The target was an ACT domain-containing protein from Eubacteriales.

Target sequence: MIKQVSVFLENKKGRLSEALEILHKNDINLRSLTIAETTDYGILRLIPNKPEQAAEKLKEAGFVVNQTKVLAIEVNDSPGSMLTVIKGLSMSDIDIEYSYCCLPVHEHKVVIILKVSDSEKAIELLRQSSCAKLIEAEAFA

Starting nanobody, numbered sequentially along the chain: EVQLVESGGGLVQAGESLRLSCAASGSTSNIIEMGWYRQPPGKQREGVAAIIINGRTYYAESVKGRFAISKANAKNTVYLQMNSLRPEDTAVYYCKVHDLDNPYWGQGTQVTVSS

Predicted complex (target, then binder):
Amino acid sequence: MIKQVSVFLENKKGRLSEALEILHKNDINLRSLTIAETTDYGILRLIPNKPEQAAEKLKEAGFVVNQTKVLAIEVNDSPGSMLTVIKGLSMSDIDIEYSYCCLPVHEHKVVIILKVSDSEKAIELLRQSSCAKLIEAEAFA
Amino acid sequence: EVQLVESGGGLVQAGESLRLSCAASGSTSNIIEMGWYRQPPGKQREGVAAIIINGRTYYAESVKGRFAISKANAKNTVYLQMNSLRPEDTAVYYCKVHDLDNPYWGQGTQVTVSS
Repeated sequence: MIKQVSVFLENKKGRLSEALEILHKNDINLRSLTIAETTDYGILRLIPNKPEQAAEKLKEAGFVVNQTKVLAIEVNDSPGSMLTVIKGLSMSDIDIEYSYCCLPVHEHKVVIILKVSDSEKAIELLRQSSCAKLIEAEAFA
Repeated sequence: EVQLVESGGGLVQAGESLRLSCAASGSTSNIIEMGWYRQPPGKQREGVAAIIINGRTYYAESVKGRFAISKANAKNTVYLQMNSLRPEDTAVYYCKVHDLDNPYWGQGTQVTVSS
């Protein structure tokens, strides 16, 4: 599993830019960035190369921040590849809470970030999969 | 890692009031939203009210002006003051707490409003 950094974003001008500027000033690269929005706030989800430092620097600047473990899987960049993985997890009674894309490592492959209801069961199932490959934190370092 | 303890449900007459409470314990430092959902008999669970870490509150249209959500930060406790209760407010009421990454649900407390 890899570490995601989650950041609470109030609906204020410039908060996203402020967070990204902090990461830039500390030489922190992002493999992925997404915003999960609700009515009046968002949750910024980041896959940084230095998750502990990113969380520390954002906290020092007054952001509400957390780190959580998520799965990273590599699948073929072709129709139906993600559906096959999703069906396999669903058949094993594993819910996908959210998902988003990450920078690819290999041509004709995509990397997908998954937050699931049962990480241990999902890891066991994915290690046995012929259509998905688990990506470890070392690949993103 | 967050535990929720709900209280305050019961049986009341239409037009009366109830106050629900939900105390959160455990790893509470990253809580960004606390709120209440309800499940009426034979219906799906629906949102009732929420309060966000920045103090903003949200209400379902059906309860605006009658219900008030509040919290006591020192106790990590959220309250739902339910005034002018109607029979259609009869439901199991669930506390929901969300940190940055995970939702947590209470066990539910029954509210029954008789005509």

Every structure, and every gain, loss or tie that follows, is a computational estimate rather than a measurement.

We begin in the binder's CDR3, with N to H at position 102. The asparagine only grazed the target's K115. The model's output for this swap was improved binding. The histidine brushed the target's E97 instead, while the binder's D101 lost a hydrogen bond to the target's S6. Such faint contacts hardly explain the gain, but this variant became the template, the best design so far and the base for further swaps.

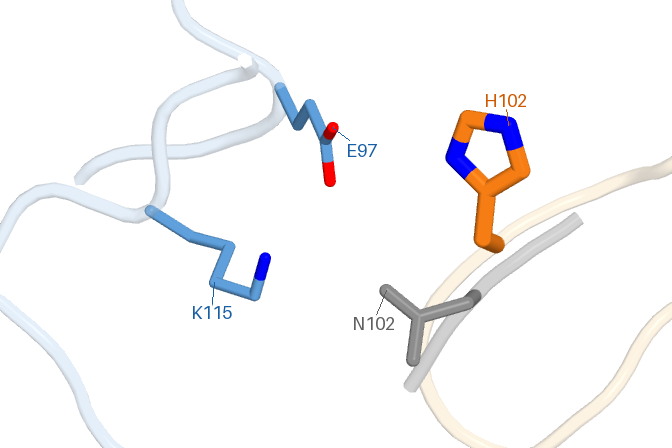
N to H at binder position 102 near target E97 and K115, with the old side chain gray, the new one orange and target residues blue. The close-ups each come from a single predicted structure, whose polar contacts are dashed; the text goes by what most predictions agree on, which may be fewer bonds.

The next variant paired I to L at position 32, in CDR1, with D to S at position 101. The isoleucine lay against the target's F8, Y41 and I43, and the aspartate hydrogen-bonded to its T68 and Y98. Relative to the template, the pair greatly weakened the predicted association. No reliable bound structure emerged, so we can't tell whether altered hydrophobic shape or a shorter, uncharged side chain mattered more.

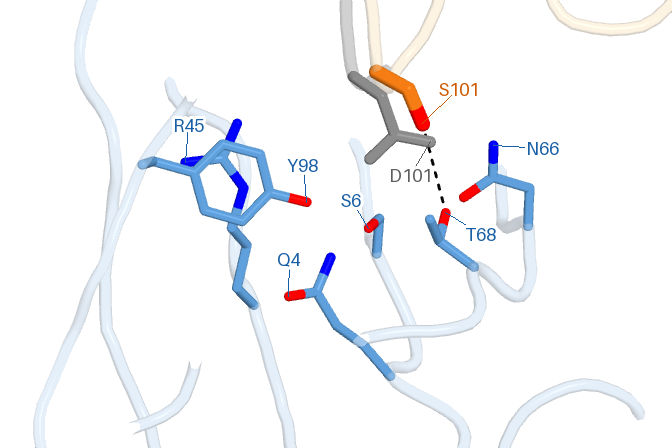
D to S at binder position 101, with target S6, N66, T68 and Y98.

Then came L to Q at position 100, in CDR3. This leucine nestled among the target's S6, F8, I43, V64, V65 and N66. If this swap was made, binding was likely to be much poorer. The model could not place the binder with any certainty. Presumably a polar amide was ill suited to so hydrophobic a site.

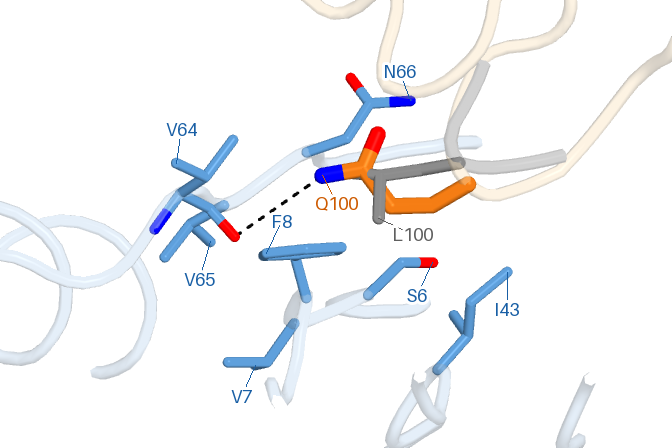
L to Q at binder position 100, with target F8, I43, V64 and V65.

Back in CDR1, I to V at position 32 came with E to T at position 33. The isoleucine touched the target's F8, Y41 and I43, and the glutamate rested on Y41 and hydrogen-bonded to it. Here the swaps lowered predicted binding, and the binder's placement was uncertain. Both shortened a side chain, which may have loosened the hold on Y41.

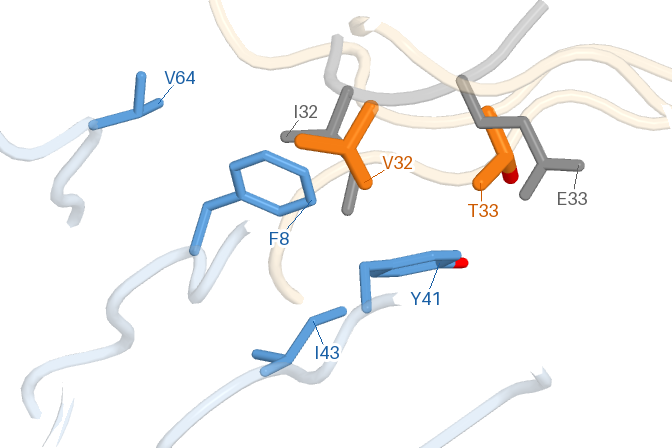
I to V at binder position 32 and E to T at 33, with target F8, Y41 and I43.

I to V at position 32 was also combined with Y to E at position 58, in CDR2, where the tyrosine leaned on the target's D40. Under this variant, the interaction was expected to be about unaffected, so the template stayed. The valine kept the target's F8 and Y41 but no longer reached I43, and the glutamate put a negative charge beside D40. Both changes seemed tolerable, which casts suspicion on the loss of the binder's E33 in the previous variant.

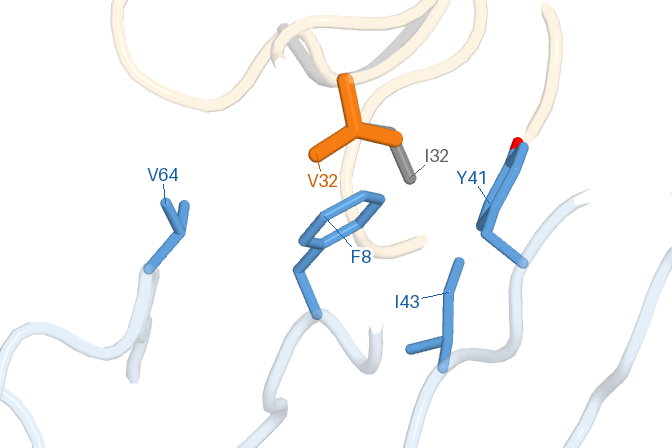
I to V at binder position 32, with target F8, Y41 and I43.

Next, I to L at position 32 joined E to L at position 33, changing both CDR1 residues that touched the target's Y41. The model returned severely impaired binding, with no trustworthy arrangement of the complex. A leucine at 33 cannot make the glutamate's hydrogen bond, though either swap could have been responsible.

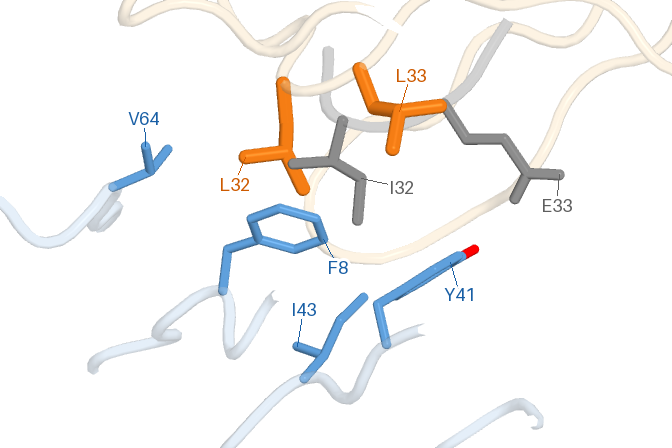
I to L at binder position 32 and E to L at 33, with target F8, Y41 and I43.

Y to H at position 58 replaced the ring resting on the target's D40 with a smaller one. Compared with the template, it did little to alter the computed association. The histidine stayed against D40 and added a hydrogen bond, perhaps worth little where water competes for the same partners. It was not kept.

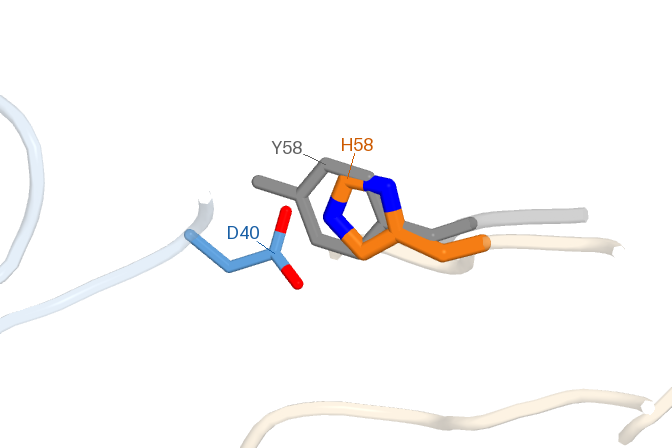
Y to H at binder position 58, with target D40.

Also in CDR2 came N to H at position 54, where the asparagine just skimmed the target's E10. With this swap made, binding was likely to be comparable. The histidine met the target's F8 and E10 and hydrogen-bonded to the latter. Extra contacts evidently need not bring a better prediction, and the template stood.

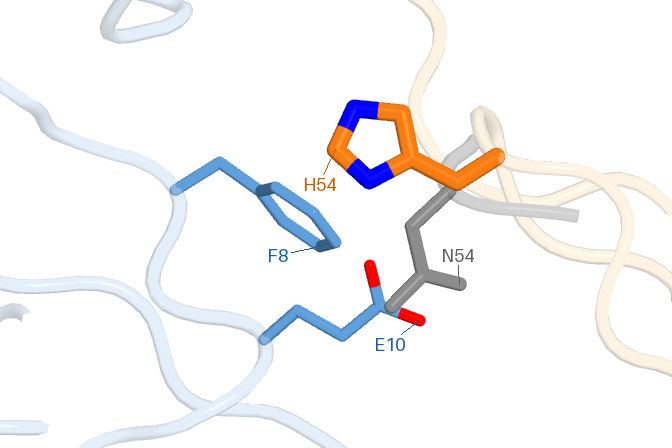
N to H at binder position 54, with target F8 and E10.

Now consider N to P at position 30, in CDR1, with Y to K at position 58. The asparagine hydrogen-bonded to the target's N66, and the tyrosine lay on its D40. Here the pair raised predicted binding sharply and became the template. The proline settled against the target's V64 and N66, and the lysine formed a salt bridge with D40. Elsewhere in the binder, S29 picked up a hydrogen bond to N66, I53 reached V64, and R56 formed its own salt bridge to D40. Proline may have steadied the loop while lysine complemented the acid, but neither was tested alone.

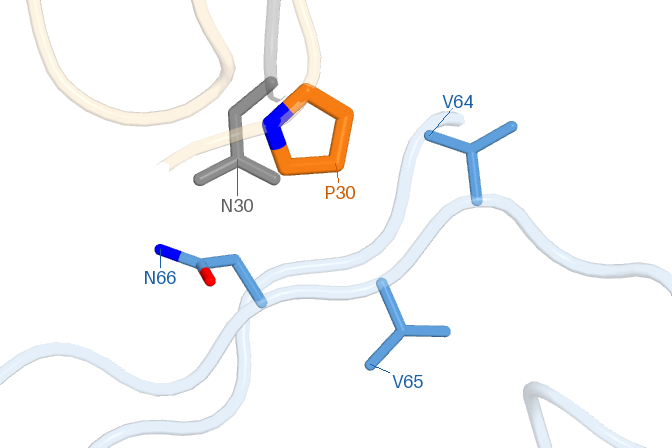
N to P at binder position 30, with target V64, V65 and N66.

On that template, P to L at position 30 accompanied I to L at position 32. The proline touched the target's V64 and N66, and the isoleucine its F8, Y41 and I43. Under this variant, the interaction was predicted to be strongly disfavoured, and no dependable binding geometry appeared. Both new residues were still hydrophobic, so shape or loop stiffness probably mattered.

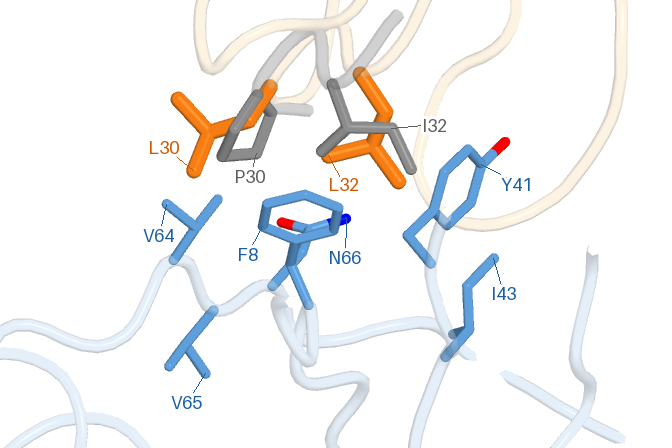
P to L at binder position 30 and I to L at 32, with target F8, Y41, I43, V64 and N66.

I to A at position 52 changed a CDR2 residue that sat against the target's F8, D40 and Y41. The model's verdict was impaired binding. The alanine made no lasting contact with the target. Since this swap stood alone, we can reasonably infer that the isoleucine's bulk against those aromatic rings was useful.

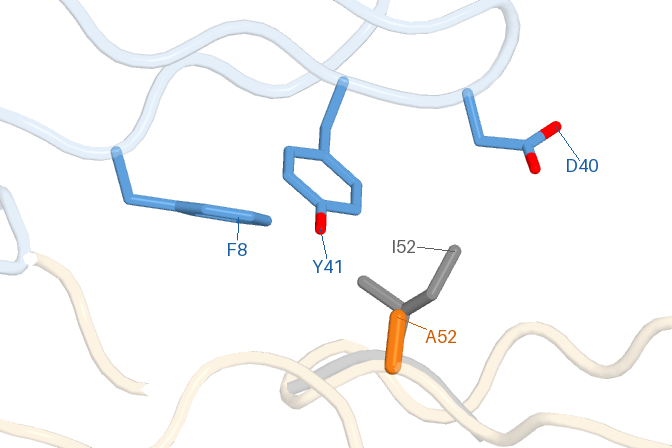
I to A at binder position 52, with target F8, D40 and Y41.

P to T at position 30 was then paired with D to R at position 101. The proline met the target's V64 and N66, and the aspartate now hydrogen-bonded to N66 and T68. Relative to the template, the modelled association weakened greatly. The threonine kept the proline's partners, but the arginine merely rested on N66. The binder's S29, I53 and H102 also lost their links to the target's N66, V64 and E97, respectively. Reversing the charge at 101 may have upset this polar network, though losing the proline could also have contributed.

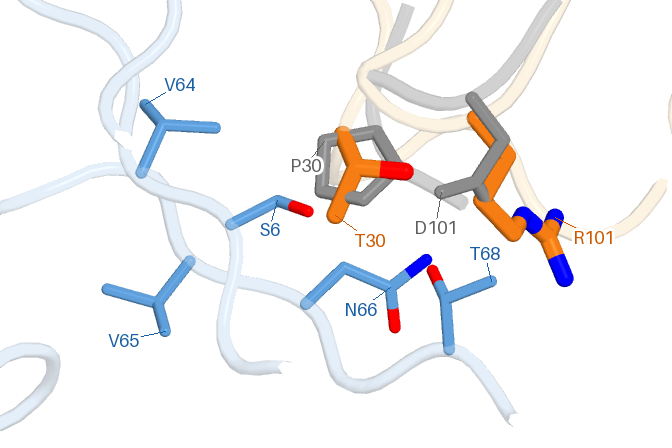
P to T at binder position 30 and D to R at 101, with target V64, N66 and T68.

L to Q at position 100 returned on the current template, where the leucine still filled the site around the target's F8, I43, V64 and V65. If the swap was made here, binding was likely to be far poorer. The glutamine hydrogen-bonded to the target's S6 and the backbone of V64, and its own backbone bonded to R45, but it no longer lay against F8 or V65. The binder's D101 traded the target's N66 for Q4 and Y98. New hydrogen bonds apparently could not replace hydrophobic packing.

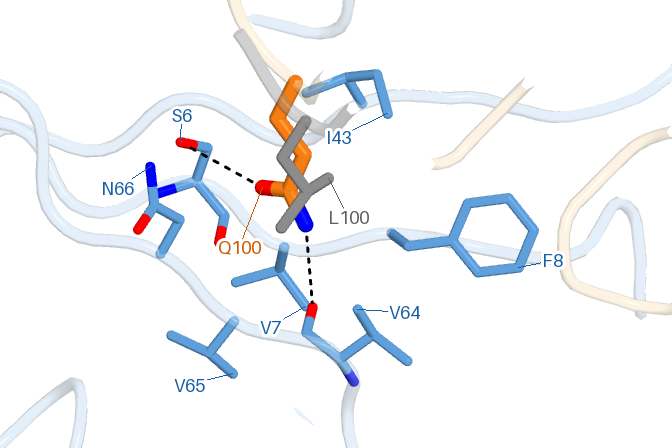
L to Q at binder position 100, with target S6, F8, I43 and V64.

Next were P to Q at position 30 and R to N at position 56, in CDR2. The proline lay on the target's V64 and N66, and the arginine made a salt bridge with D40. Here the swaps lowered computed binding. The glutamine touched only N66, the asparagine had no stable partner on the target, and the binder's S29 lost its hydrogen bond to N66. Reduced packing and a missing charge pair were both plausible causes.

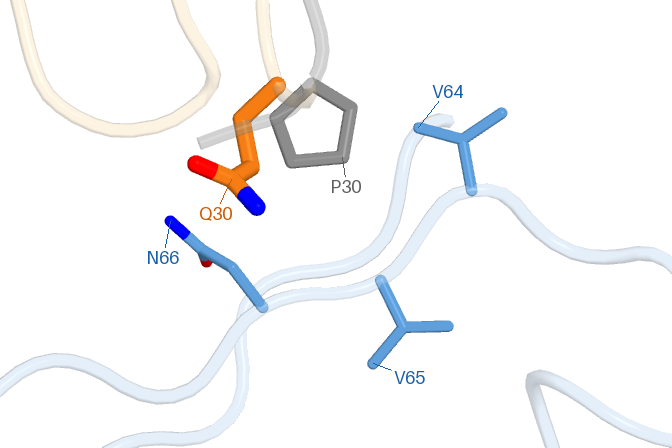
P to Q at binder position 30, with target V64, V65 and N66.

S to N at position 29, in CDR1, came with I to L at position 32. The serine hydrogen-bonded to the target's N66, and the isoleucine covered its F8, Y41 and I43. Under this variant, the predicted interaction was heavily disfavoured. Yet both new residues kept those partners. The changes lay in CDR3, where L100 lost the target's V64 and D101 exchanged a hydrogen bond to N66 for one to Y98. A small misfit in CDR1 may have shifted the neighbouring loop.

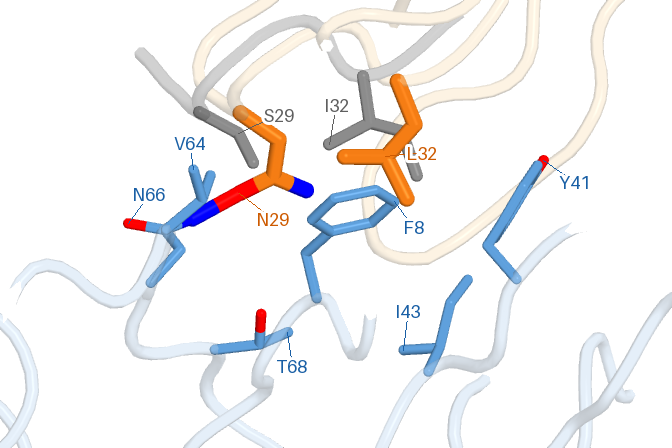
S to N at binder position 29 and I to L at 32, with target F8, Y41, I43 and N66.

Then N to D at position 54 joined D to E at position 101. The asparagine scarcely reached the target's E10, and the aspartate hydrogen-bonded to its N66 and T68. The model gave improved binding, and this variant became the template. D54 only grazed the target's F8 and E10, while E101 hydrogen-bonded to S6 and N66 and rested on T68. The binder's S29 also settled against N66, although R56 lost its salt bridge to D40. The longer acid may have suited this polar patch, but the two swaps were never separated.

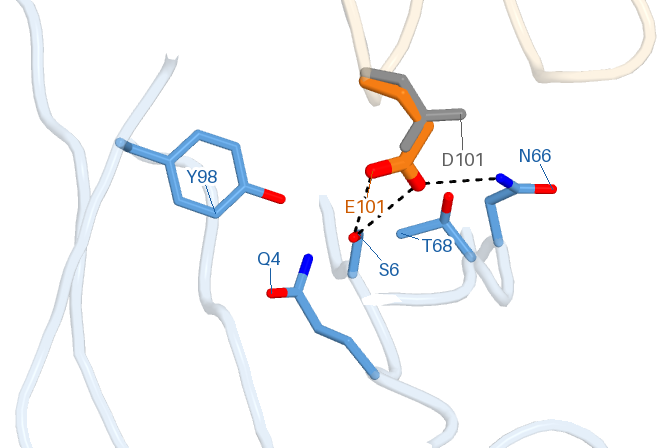
D to E at binder position 101, with target S6, N66 and T68.

I to L at position 32 was next tried with I to V at position 53, in CDR2. Both isoleucines touched the target's F8, with I32 also on Y41 and I43, and I53 on V64. Against the template, the pair weakened the predicted association. The leucine retained its partners, but the valine fell short of V64. That lost packing may have counted, as may leucine's different branching.

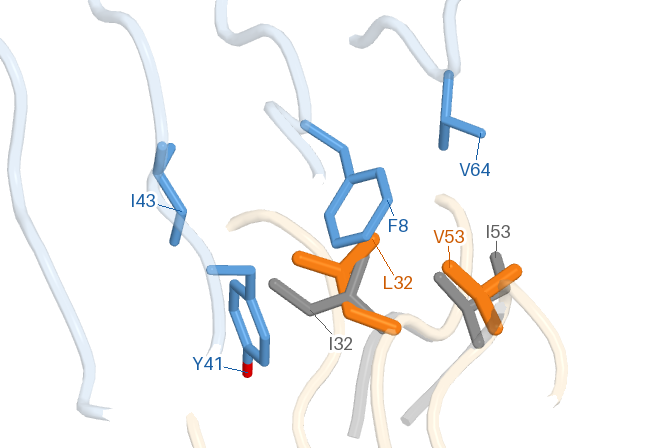
I to L at binder position 32 and I to V at 53, with target F8, Y41, I43 and V64.

Another variant combined P to D at position 30, which sat on the target's V64 and N66, with I to V at position 32, on its F8, Y41 and I43. With these swaps made, binding was likely to be much poorer. The aspartate hydrogen-bonded to N66 but left V64, and the valine gave up I43. The binder's S29 lost contact with N66, and E101 traded its hydrogen bond there for the target's T68 and Y98. Since valine had been tolerated once, replacing proline with a charged residue was the likelier cause.

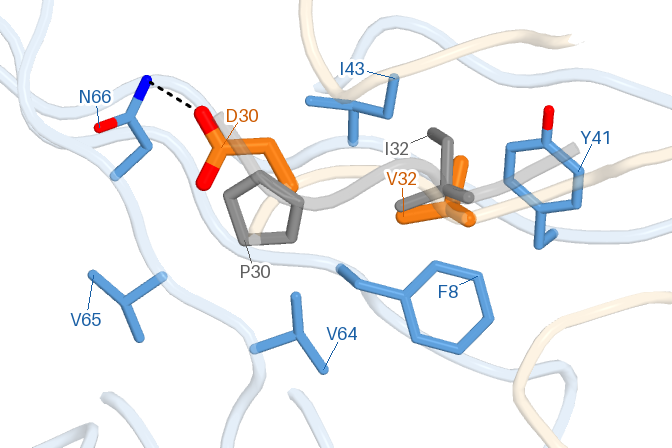
P to D at binder position 30 and I to V at 32, with target F8, I43, V64 and N66.

The best design overall therefore carried N to P at position 30, N to D at 54, Y to K at 58, D to E at 101 and N to H at 102. It was predicted to bind far better than the starting nanobody, with a confidently modelled interface.

Final sequence: EVQLVESGGGLVQAGESLRLSCAASGSTSPIIEMGWYRQPPGKQREGVAAIIIDGRTKYAESVKGRFAISKANAKNTVYLQMNSLRPEDTAVYYCKVHDLEHPYWGQGTQVTVSS

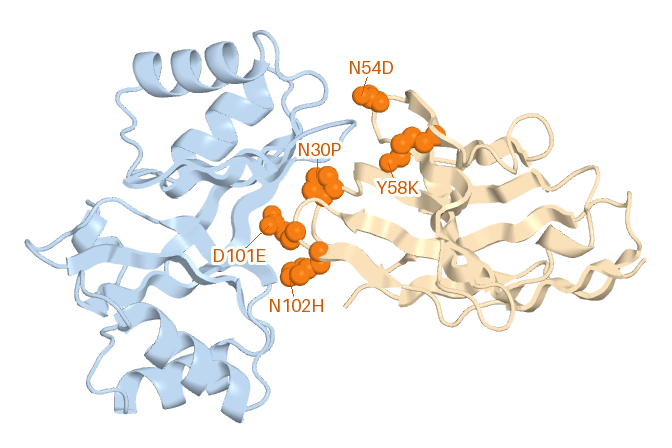
The final complex, with the target pale blue, the binder pale orange and side chains that differ from the start as orange spheres.

So what did this target want? The predictions favoured well-fitted hydrophobic side chains over its F8, Y41, I43 and V64. The clearest cases were the binder's L100 and I52, where a polar and a small replacement, respectively, each lost ground alone. They also favoured P30, I32 and I53, on evidence from paired swaps. Every variant with leucine at 32 fared worse, as did every variant that gave up the proline.

Around that core, the predictions favoured polar partners: the binder's S29 for the target's N66, E33 for Y41, an acid at 101 near S6, N66 and T68, and H102 beside E97. Near the target's D40, the best design had K58 in a salt bridge and R56 bonded to the backbone, although positions 58 and 54 both seemed forgiving. Above all, the predictions argued against shrinking the hydrophobic core or trading its packing for hydrogen bonds.